# Fitting a minibinder to a HEAT repeat protein

The target is a HEAT repeat-containing protein from Micromonospora, or possibly one domain of it. The site runs across several helices, where acidic side chains surround patches of leucine and tyrosine, and continues onto a loop at the C-terminal tail.

Target sequence: MVPYEYENRDRGRDALRRALALLTDLDPRVREHGADEVGDCLRRCAGDQDDTEVATARLVALTVAETDERVRESALNACADAATTYAMPLAVFQPLAPLLPNLSAELTGYVLLILGLTHDPAARPIITPYLNHPEASVRLEANDALTELSARRPTIIYP

Starting minibinder, 63 residues long: MIFSEKAQKLAKEFYEKIKDAKTAEELEKEFKKLINTSLSSKLSYRIALKVFLELFRKLEAKE

Predicted complex (target, then binder):
Amino acid sequence: MVPYEYENRDRGRDALRRALALLTDLDPRVREHGADEVGDCLRRCAGDQDDTEVATARLVALTVAETDERVRESALNACADAATTYAMPLAVFQPLAPLLPNLSAELTGYVLLILGLTHDPAARPIITPYLNHPEASVRLEANDALTELSARRPTIIYP
Amino acid sequence: MIFSEKAQKLAKEFYEKIKDAKTAEELEKEFKKLINTSLSSKLSYRIALKVFLELFRKLEAKE
Repeated sequence: MVPYEYENRDRGRDALRRALALLTDLDPRVREHGADEVGDCLRRCAGDQDDTEVATARLVALTVAETDERVRESALNACADAATTYAMPLAVFQPLAPLLPNLSAELTGYVLLILGLTHDPAARPIITPYLNHPEASVRLEANDALTELSARRPTIIYP
Repeated sequence: MIFSEKAQKLAKEFYEKIKDAKTAEELEKEFKKLINTSLSSKLSYRIALKVFLELFRKLEAKE
């Protein structure tokens, strides 16, 4: 049982705290590593719902402010970890929506995936315009996200 | 929805690892094991998640 989740809450919270501290490092490679570590912590259930919402808000803020595309990708990947592992409210991810018109196709796909994983019908009008995006990969991600949005949430979330 | 040869290879690899789950609950357990034991990249995770979701919907439809 131990290899896939933290042995106790204190060890998980400590690991998450250390990873979050990396998100403000001056070196983008350290910020990228930190974002990946936050994602790893979250999918191993490092904290409770509140810890996860706070950590995810930090990842969202990083994505909004960040100029390094690798750091942005890592932060968005970690958001997907949070949304898959926990029942994350759409409100946590809402600051990503204004970014969508100017993101690369790859990062646009990440945001669409995340919005679908919230299973909140309020995300539908945010995702729907991307069914007509010029990149085929984005149109497919939008369709998958709308399918996921309408479906029942898998039960792999934090109990 | 997999676009590259590398992505298609990864999707097949993950599918083969979890396709034998007989229930949605079993599939969830196998997916959690997969994502926590051996993923080498952000692409790997994203693809594994998409494979999981596709299979989960098929099992859910069977009840």

Every structure and effect on binding here is a prediction model's best guess, and none has been measured. Each round makes substitutions in the parent, the best design so far, and only an improvement replaces it.

At the start, the binder's third helix does most of the touching, alternating charged residues such as Lys42, Arg46, Lys50 and Arg57 with hydrophobic ones. Its second helix reaches target Arg43 and the tail, while its N-terminal loop rests on target Leu140.

## The central helix and its flank

Round 1 changes binder Arg46 to Tyr, and predicted affinity is lower. In the parent, this third-helix arginine forms salt bridges with target Glu106 and Glu141 and lies against Gly109 and Tyr110. A neutral tyrosine cannot keep those charge pairs, which may matter in this background, but the model cannot place the variant reliably.

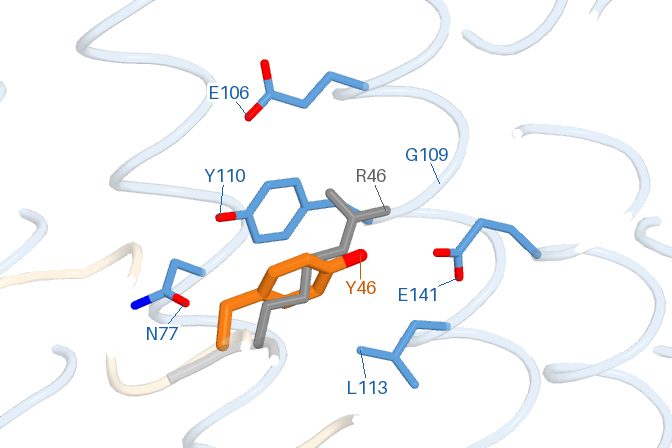
Arg46 to Tyr near target Glu106, Tyr110 and Glu141, with the old side chain in gray, the new one in orange and target residues in blue. The close-ups each come from a single predicted structure, whose polar contacts are dashed; the discussion ignores those that don't recur across predictions.

Round 2 combines Ile35 to Lys, Asn36 to Asp and Glu60 to Gln. By the model, this design is less likely to bind. In the parent's second helix, Ile35 touches target Arg43 and Asn36 touches target Tyr4, while Glu60, late in the third helix, pairs with target Arg152. Lysine beside arginine could be repulsive, but the pose is uncertain and the blame cannot be divided.

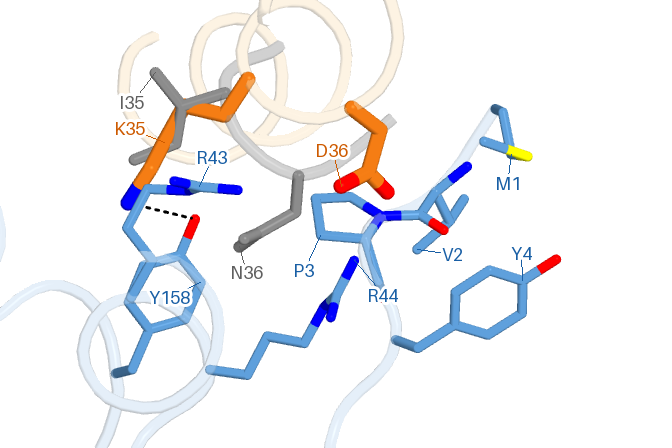
Ile35 to Lys and Asn36 to Asp near target Tyr4, Arg43 and Arg44.

Round 3 takes Lys32 to Phe, and predicted affinity falls. The second-helix lysine only grazes target Arg43 and Ile156, and the variant has no dependable pose, so the contacts do not explain the loss.

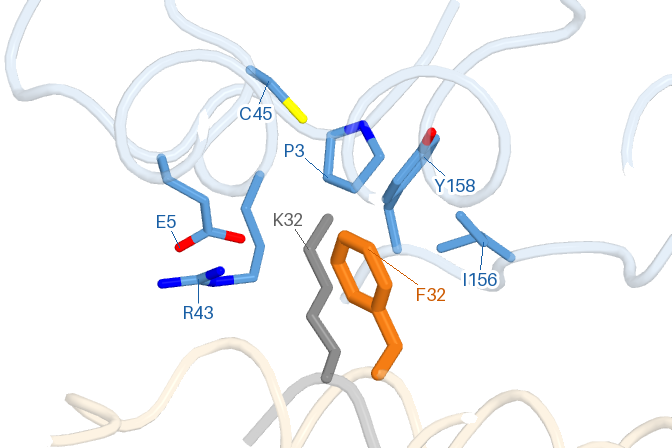
Lys32 to Phe near target Arg43, Ile156 and Tyr158.

Round 4 pairs Tyr45 to Phe with Phe56 to Asn, both in the third helix. Predicted affinity is much higher, and this design becomes the parent. Binder Tyr45 sits against target Ala80 and Asp81 and hydrogen bonds to Asp81 and Thr84. Phenylalanine gives up those bonds, keeps the packing and also reaches target Arg43 and Asn77. At position 56, a ring resting on target Pro154 gives way to an asparagine that only brushes the tail.

Elsewhere, binder Phe31 meets target Thr84, binder Arg57 meets target Thr147, and binder Glu63 forms a salt bridge with target Arg152. Perhaps the ring at 45 settles better without a hydroxyl to accommodate, though neither substitution is tested alone.

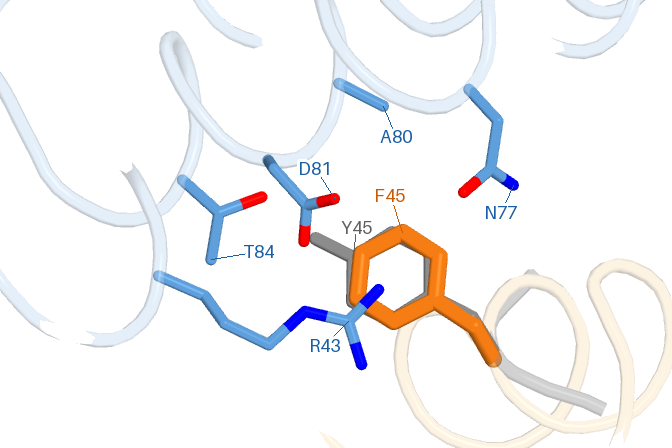
Tyr45 to Phe among target Arg43, Asn77, Ala80, Asp81 and Thr84.

## The second helix and the target's two ends

In round 5, Lys33 to Asn makes the design less likely to bind, by the model. The lysine's faint contact with target Met1 and Tyr4 disappears, while binder Phe52 gains contact with target Ile156. These small shifts offer no clear explanation.

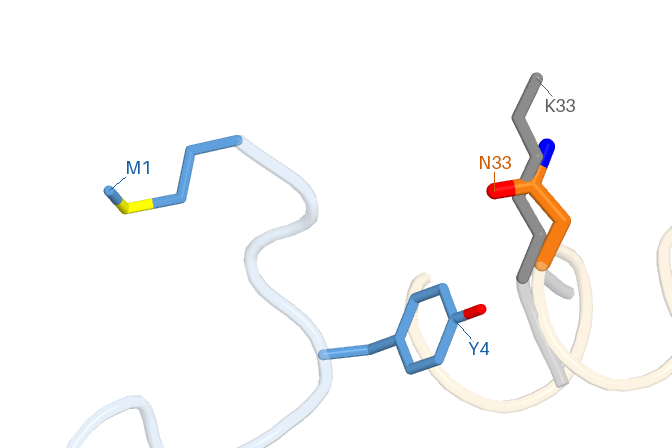
Lys33 to Asn beside target Met1 and Tyr4.

Round 6 tries Ile35 to Gln with Phe52 to Leu, and predicted affinity drops sharply. The parent's Ile35 leans on target Arg43 and hydrogen bonds to it through the backbone, while its Phe52 covers target Pro154. Aromatic rings stack well on proline, and both substitutions trim nonpolar surface. That is a plausible cause, although the variant's placement is unresolved.

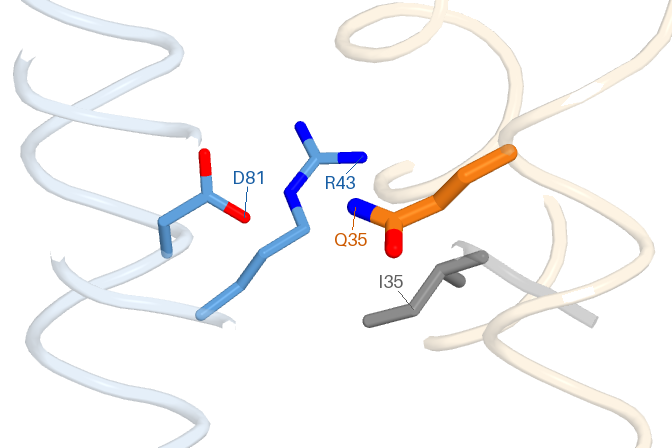
Ile35 to Gln near target Arg43 and Asp81, with the variant laid onto the parent's pose.

Round 7 brings Ala24 to Ser, Asn56 to Glu and Glu60 to Asn. The model finds this design far less likely to bind and cannot settle on a pose. In the parent, Ala24 makes no lasting contact, Asn56 skims target Arg152 and Pro154, and Glu60 pairs with that arginine. A glutamate at 56 might be unwelcome near target Glu148, but its effect is not isolated.

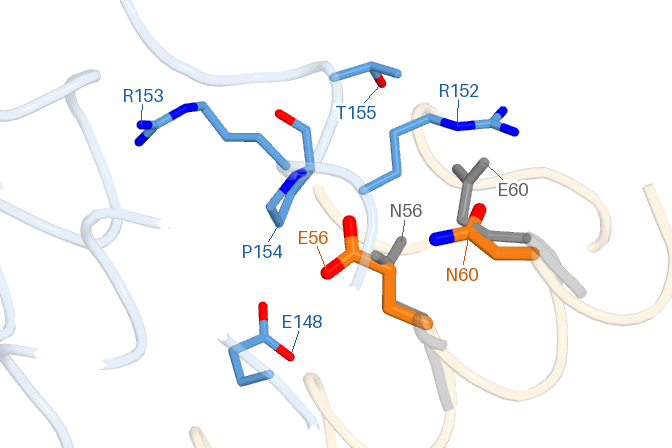
Glu60 to Asn and Asn56 to Glu near target Glu148, Arg152 and Pro154, overlaid on the parent's pose.

Round 8 changes Ile2 to Thr and Glu25 to Asp, giving much lower predicted affinity. Neither original residue holds steadily to the target. Nor does the new threonine, and the aspartate just grazes target Thr155. Yet binder Phe31 loses target Thr84, and binder Glu60 loses its salt bridge to target Arg152. The effect may be indirect, since aspartate favors helices less than glutamate does.

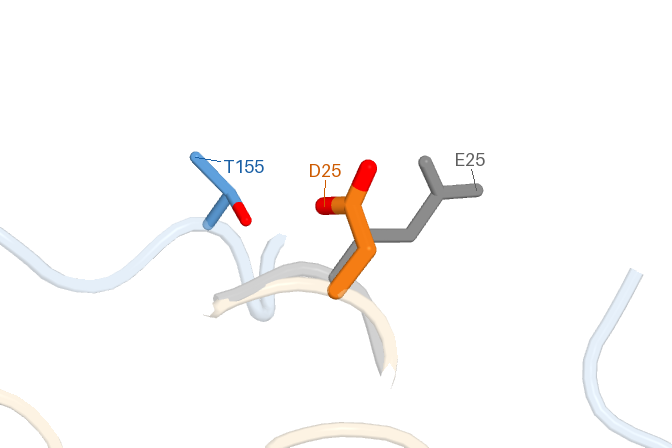
Glu25 to Asp beside target Thr155.

With Glu28 to Asp and Phe31 to Ile, round 9 is far less likely to bind, by the model. The parent's Glu28 rests on target Pro154 and Thr155 and hydrogen bonds to the threonine's backbone and side chain, while binder Phe31 touches target Thr84. Both replacements have less reach, which may loosen the second helix's hold, but there is no trustworthy pose to check.

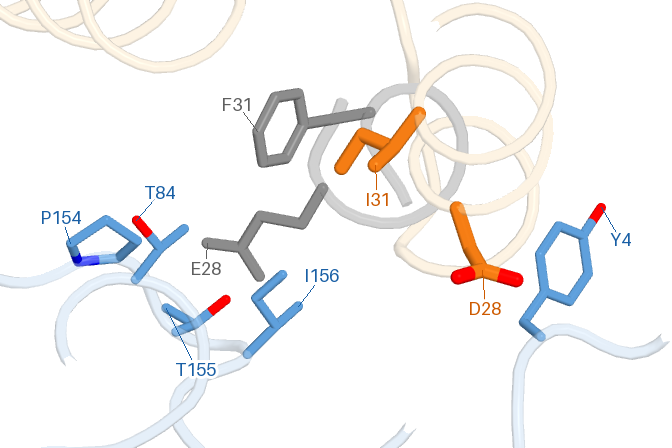
Glu28 to Asp and Phe31 to Ile near target Thr84, Pro154 and Thr155, overlaid on the parent's pose.

## The tail and the helical face

Round 10 makes Glu28 to Arg, Leu53 to Ile and Glu60 to Tyr. Predicted affinity is much lower. Binder position 28 trades its hydrogen bonds to target Thr155 for contact with Ile157, and position 60 leaves target Arg152 for Arg153. Binder Leu53 nestles against target Leu117 and Glu148, whereas isoleucine, branched closer to the backbone, hardly reaches them.

Binder Phe31 and Phe52 also lose packing, and binder Arg57 loses its salt bridge to target Glu148. The loosening is widespread and cannot be pinned on one substitution.

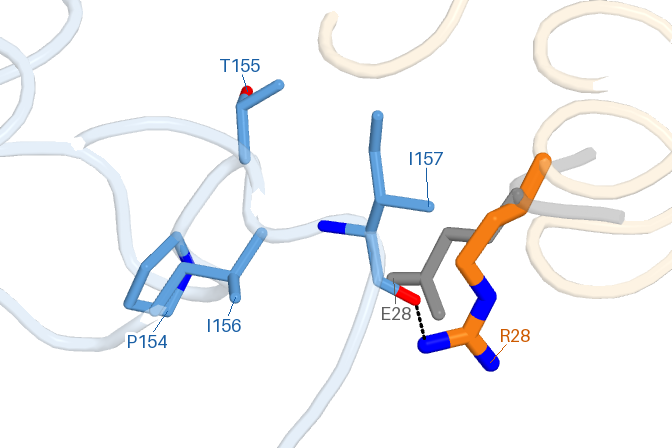
Glu28 to Arg alongside target Pro154, Thr155, Ile156 and Ile157.

Round 11 combines Phe31 to Tyr, Arg46 to Lys and Leu53 to Phe, and predicted affinity falls steeply. In the parent, position 31 touches target Thr84, position 46 meets target Tyr110 and pairs with Glu141, and position 53 lies on target Leu117 and Glu148. A ring at 53 could crowd a space that suits leucine, though the unreliable pose leaves this a guess.

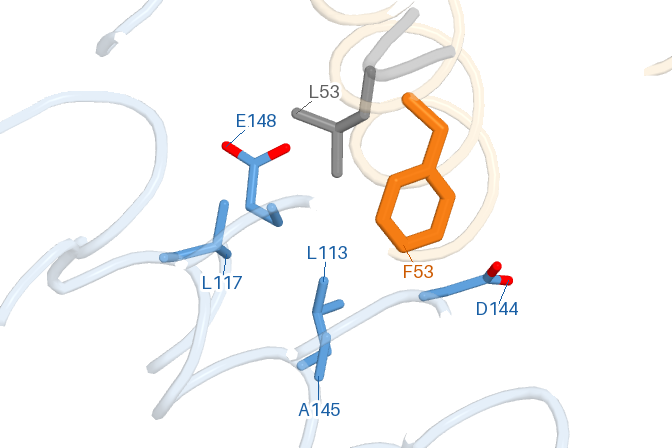
Leu53 to Phe among target Leu113, Leu117, Asp144 and Glu148.

Round 12 introduces Lys33 to Glu, Asn36 to Thr and Phe52 to Leu. By the model, binding is much less likely, and no convincing pose emerges. The parent's Lys33 and Asn36 lie by target Tyr4, and its Phe52 rests on target Pro154. The leucine at 52 is shared with round 6, which suggests that the ring matters without proving it.

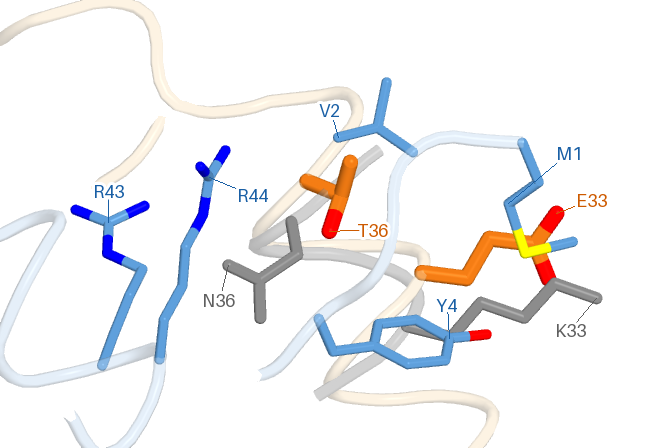
Asn36 to Thr and Lys33 to Glu near target Met1, Tyr4 and Arg43, overlaid on the parent's pose.

Round 13 tries Glu28 to Lys, Leu39 to Phe and Lys42 to Arg, for a much lower predicted affinity. Binder Lys28 keeps a hydrogen bond to the backbone of target Thr155 but loses the one to its side chain. Loop position 39 has no stable contact before or after. Binder Arg42 retains the salt bridges to target Glu32 and Asp36 and adds one to Glu73, while binder Glu63 loses its pairing with target Arg152. An extra salt bridge in one place does not guarantee a better prediction overall.

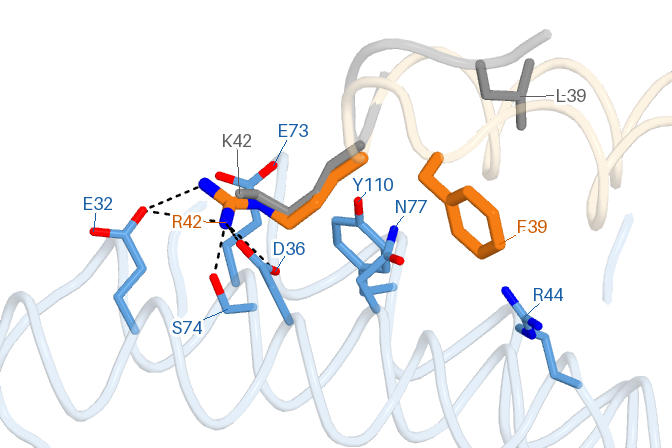
Lys42 to Arg and Leu39 to Phe near target Glu32, Asp36, Glu73 and Ser74.

## Around target Arg152, Glu141 and Arg43

Round 14 changes Glu60 to Gln alone. The design is more likely to bind, by the model, and becomes the parent. The salt bridge to target Arg152 is replaced by a hydrogen bond to that residue's backbone, with packing preserved. Binder Phe31 and Phe52 gain contact with target Ile156, and binder Thr37 with target Tyr4.

Glutamine's amide can donate a hydrogen bond where glutamate cannot, and it reaches farther than asparagine, which may suit this loop. Its poor showing in round 2 probably reflects the accompanying substitutions or the earlier parent.

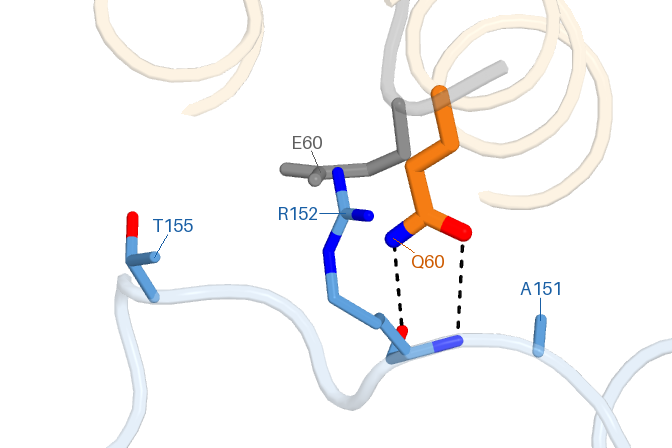
Glu60 to Gln beside target Ala151, Arg152 and Thr155.

Round 15 combines Glu28 to Ala, Asn36 to Asp and Arg46 to Tyr. Predicted affinity is higher, and all three are carried forward. Binder Ala28 gives up the hydrogen bonds to the tail, and binder Asp36 leaves target Tyr4 to brush Arg43. Binder Tyr46 lies against target Tyr110, Leu113 and Glu141, replacing the arginine's salt bridge to Glu141 with a hydrogen bond and dropping its bond to the backbone of target Glu106.

Binder Met1 now reaches target Tyr110, binder Ile2 reaches target Glu141, and binder Lys32 hydrogen bonds to the backbone of target Arg43. Meanwhile, binder Thr37 loses target Tyr4 and binder Leu49 loses target Leu113. The same tyrosine lowers predicted affinity in round 1, so its value seems to depend on context, and it cannot take sole credit here.

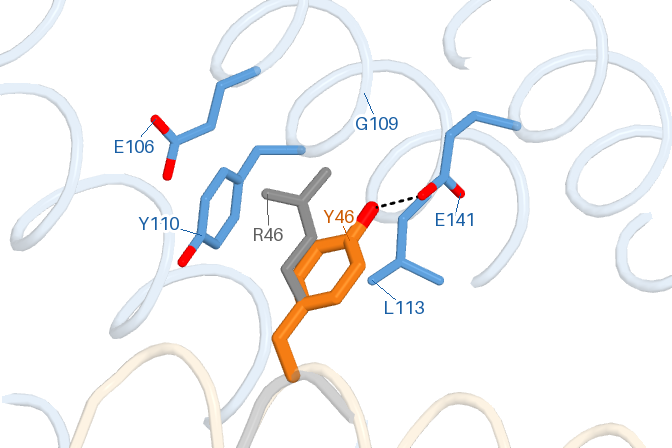
Arg46 to Tyr among target Glu106, Tyr110, Leu113 and Glu141.

Round 16 applies Lys32 to Phe to this parent, and the model finds binding less likely. The lysine hydrogen bonds to the backbone of target Arg43 and touches target Ile157. Phenylalanine rests on target Ile156 instead, and binder Phe3 loses target Ala136. The missing hydrogen bond may contribute, but it cannot explain round 3, where the same substitution fares worse with no such bond to lose.

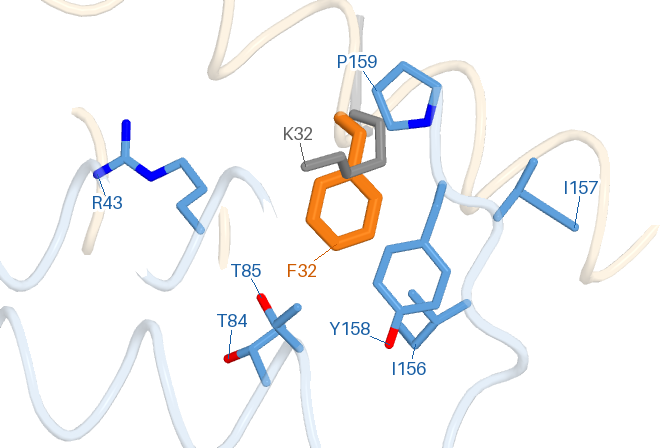
Lys32 to Phe near target Arg43, Ile156 and Ile157.

## The whole interface

The best design comes from round 15, with much higher predicted affinity than the start and a confidently modelled interface. It carries Glu28 to Ala, Asn36 to Asp, Tyr45 to Phe, Arg46 to Tyr, Phe56 to Asn and Glu60 to Gln.

Final sequence: MIFSEKAQKLAKEFYEKIKDAKTAEELAKEFKKLIDTSLSSKLSFYIALKVFLELNRKLQAKE

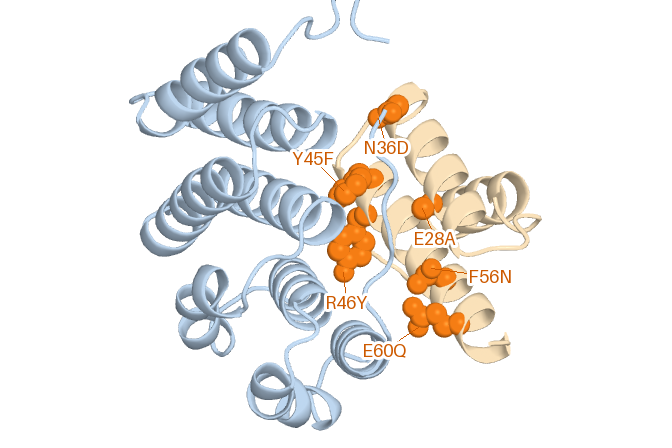
The final complex, with the target in pale blue, the binder in pale orange and side chains that differ from the start as orange spheres.

The predictions favor a third helix that meets the target's acidic residues with positive charges: binder Lys42 at target Glu32, binder Lys50 at target Glu141 and Asp144, and binder Arg57 at target Glu148. Between them, the binder supplies packing side chains, with Phe45 over target Ala80 and Asp81, Leu49 at target Thr84, Phe52 on target Pro154 and Ile156, and Leu53 against target Leu117. Tyrosine suits binder position 46 in the final setting, though not alone in the starting one.

At the edges, the model prefers glutamine at binder position 60 for the backbone of target Arg152, the only gain traced to a single substitution, while binder Glu63 supplies the charge partner. The best design also keeps its hydrophobic N-terminus by target Tyr110 and Leu140, and its Lys32 and Ile35 by target Arg43.

In the binder, the predictions argue directly against phenylalanine at 32 and asparagine at 33. On the weaker evidence of combined substitutions, they also discourage polar residues at 35, leucine at 52, and replacing Phe31 or Leu53, even with chemically similar side chains.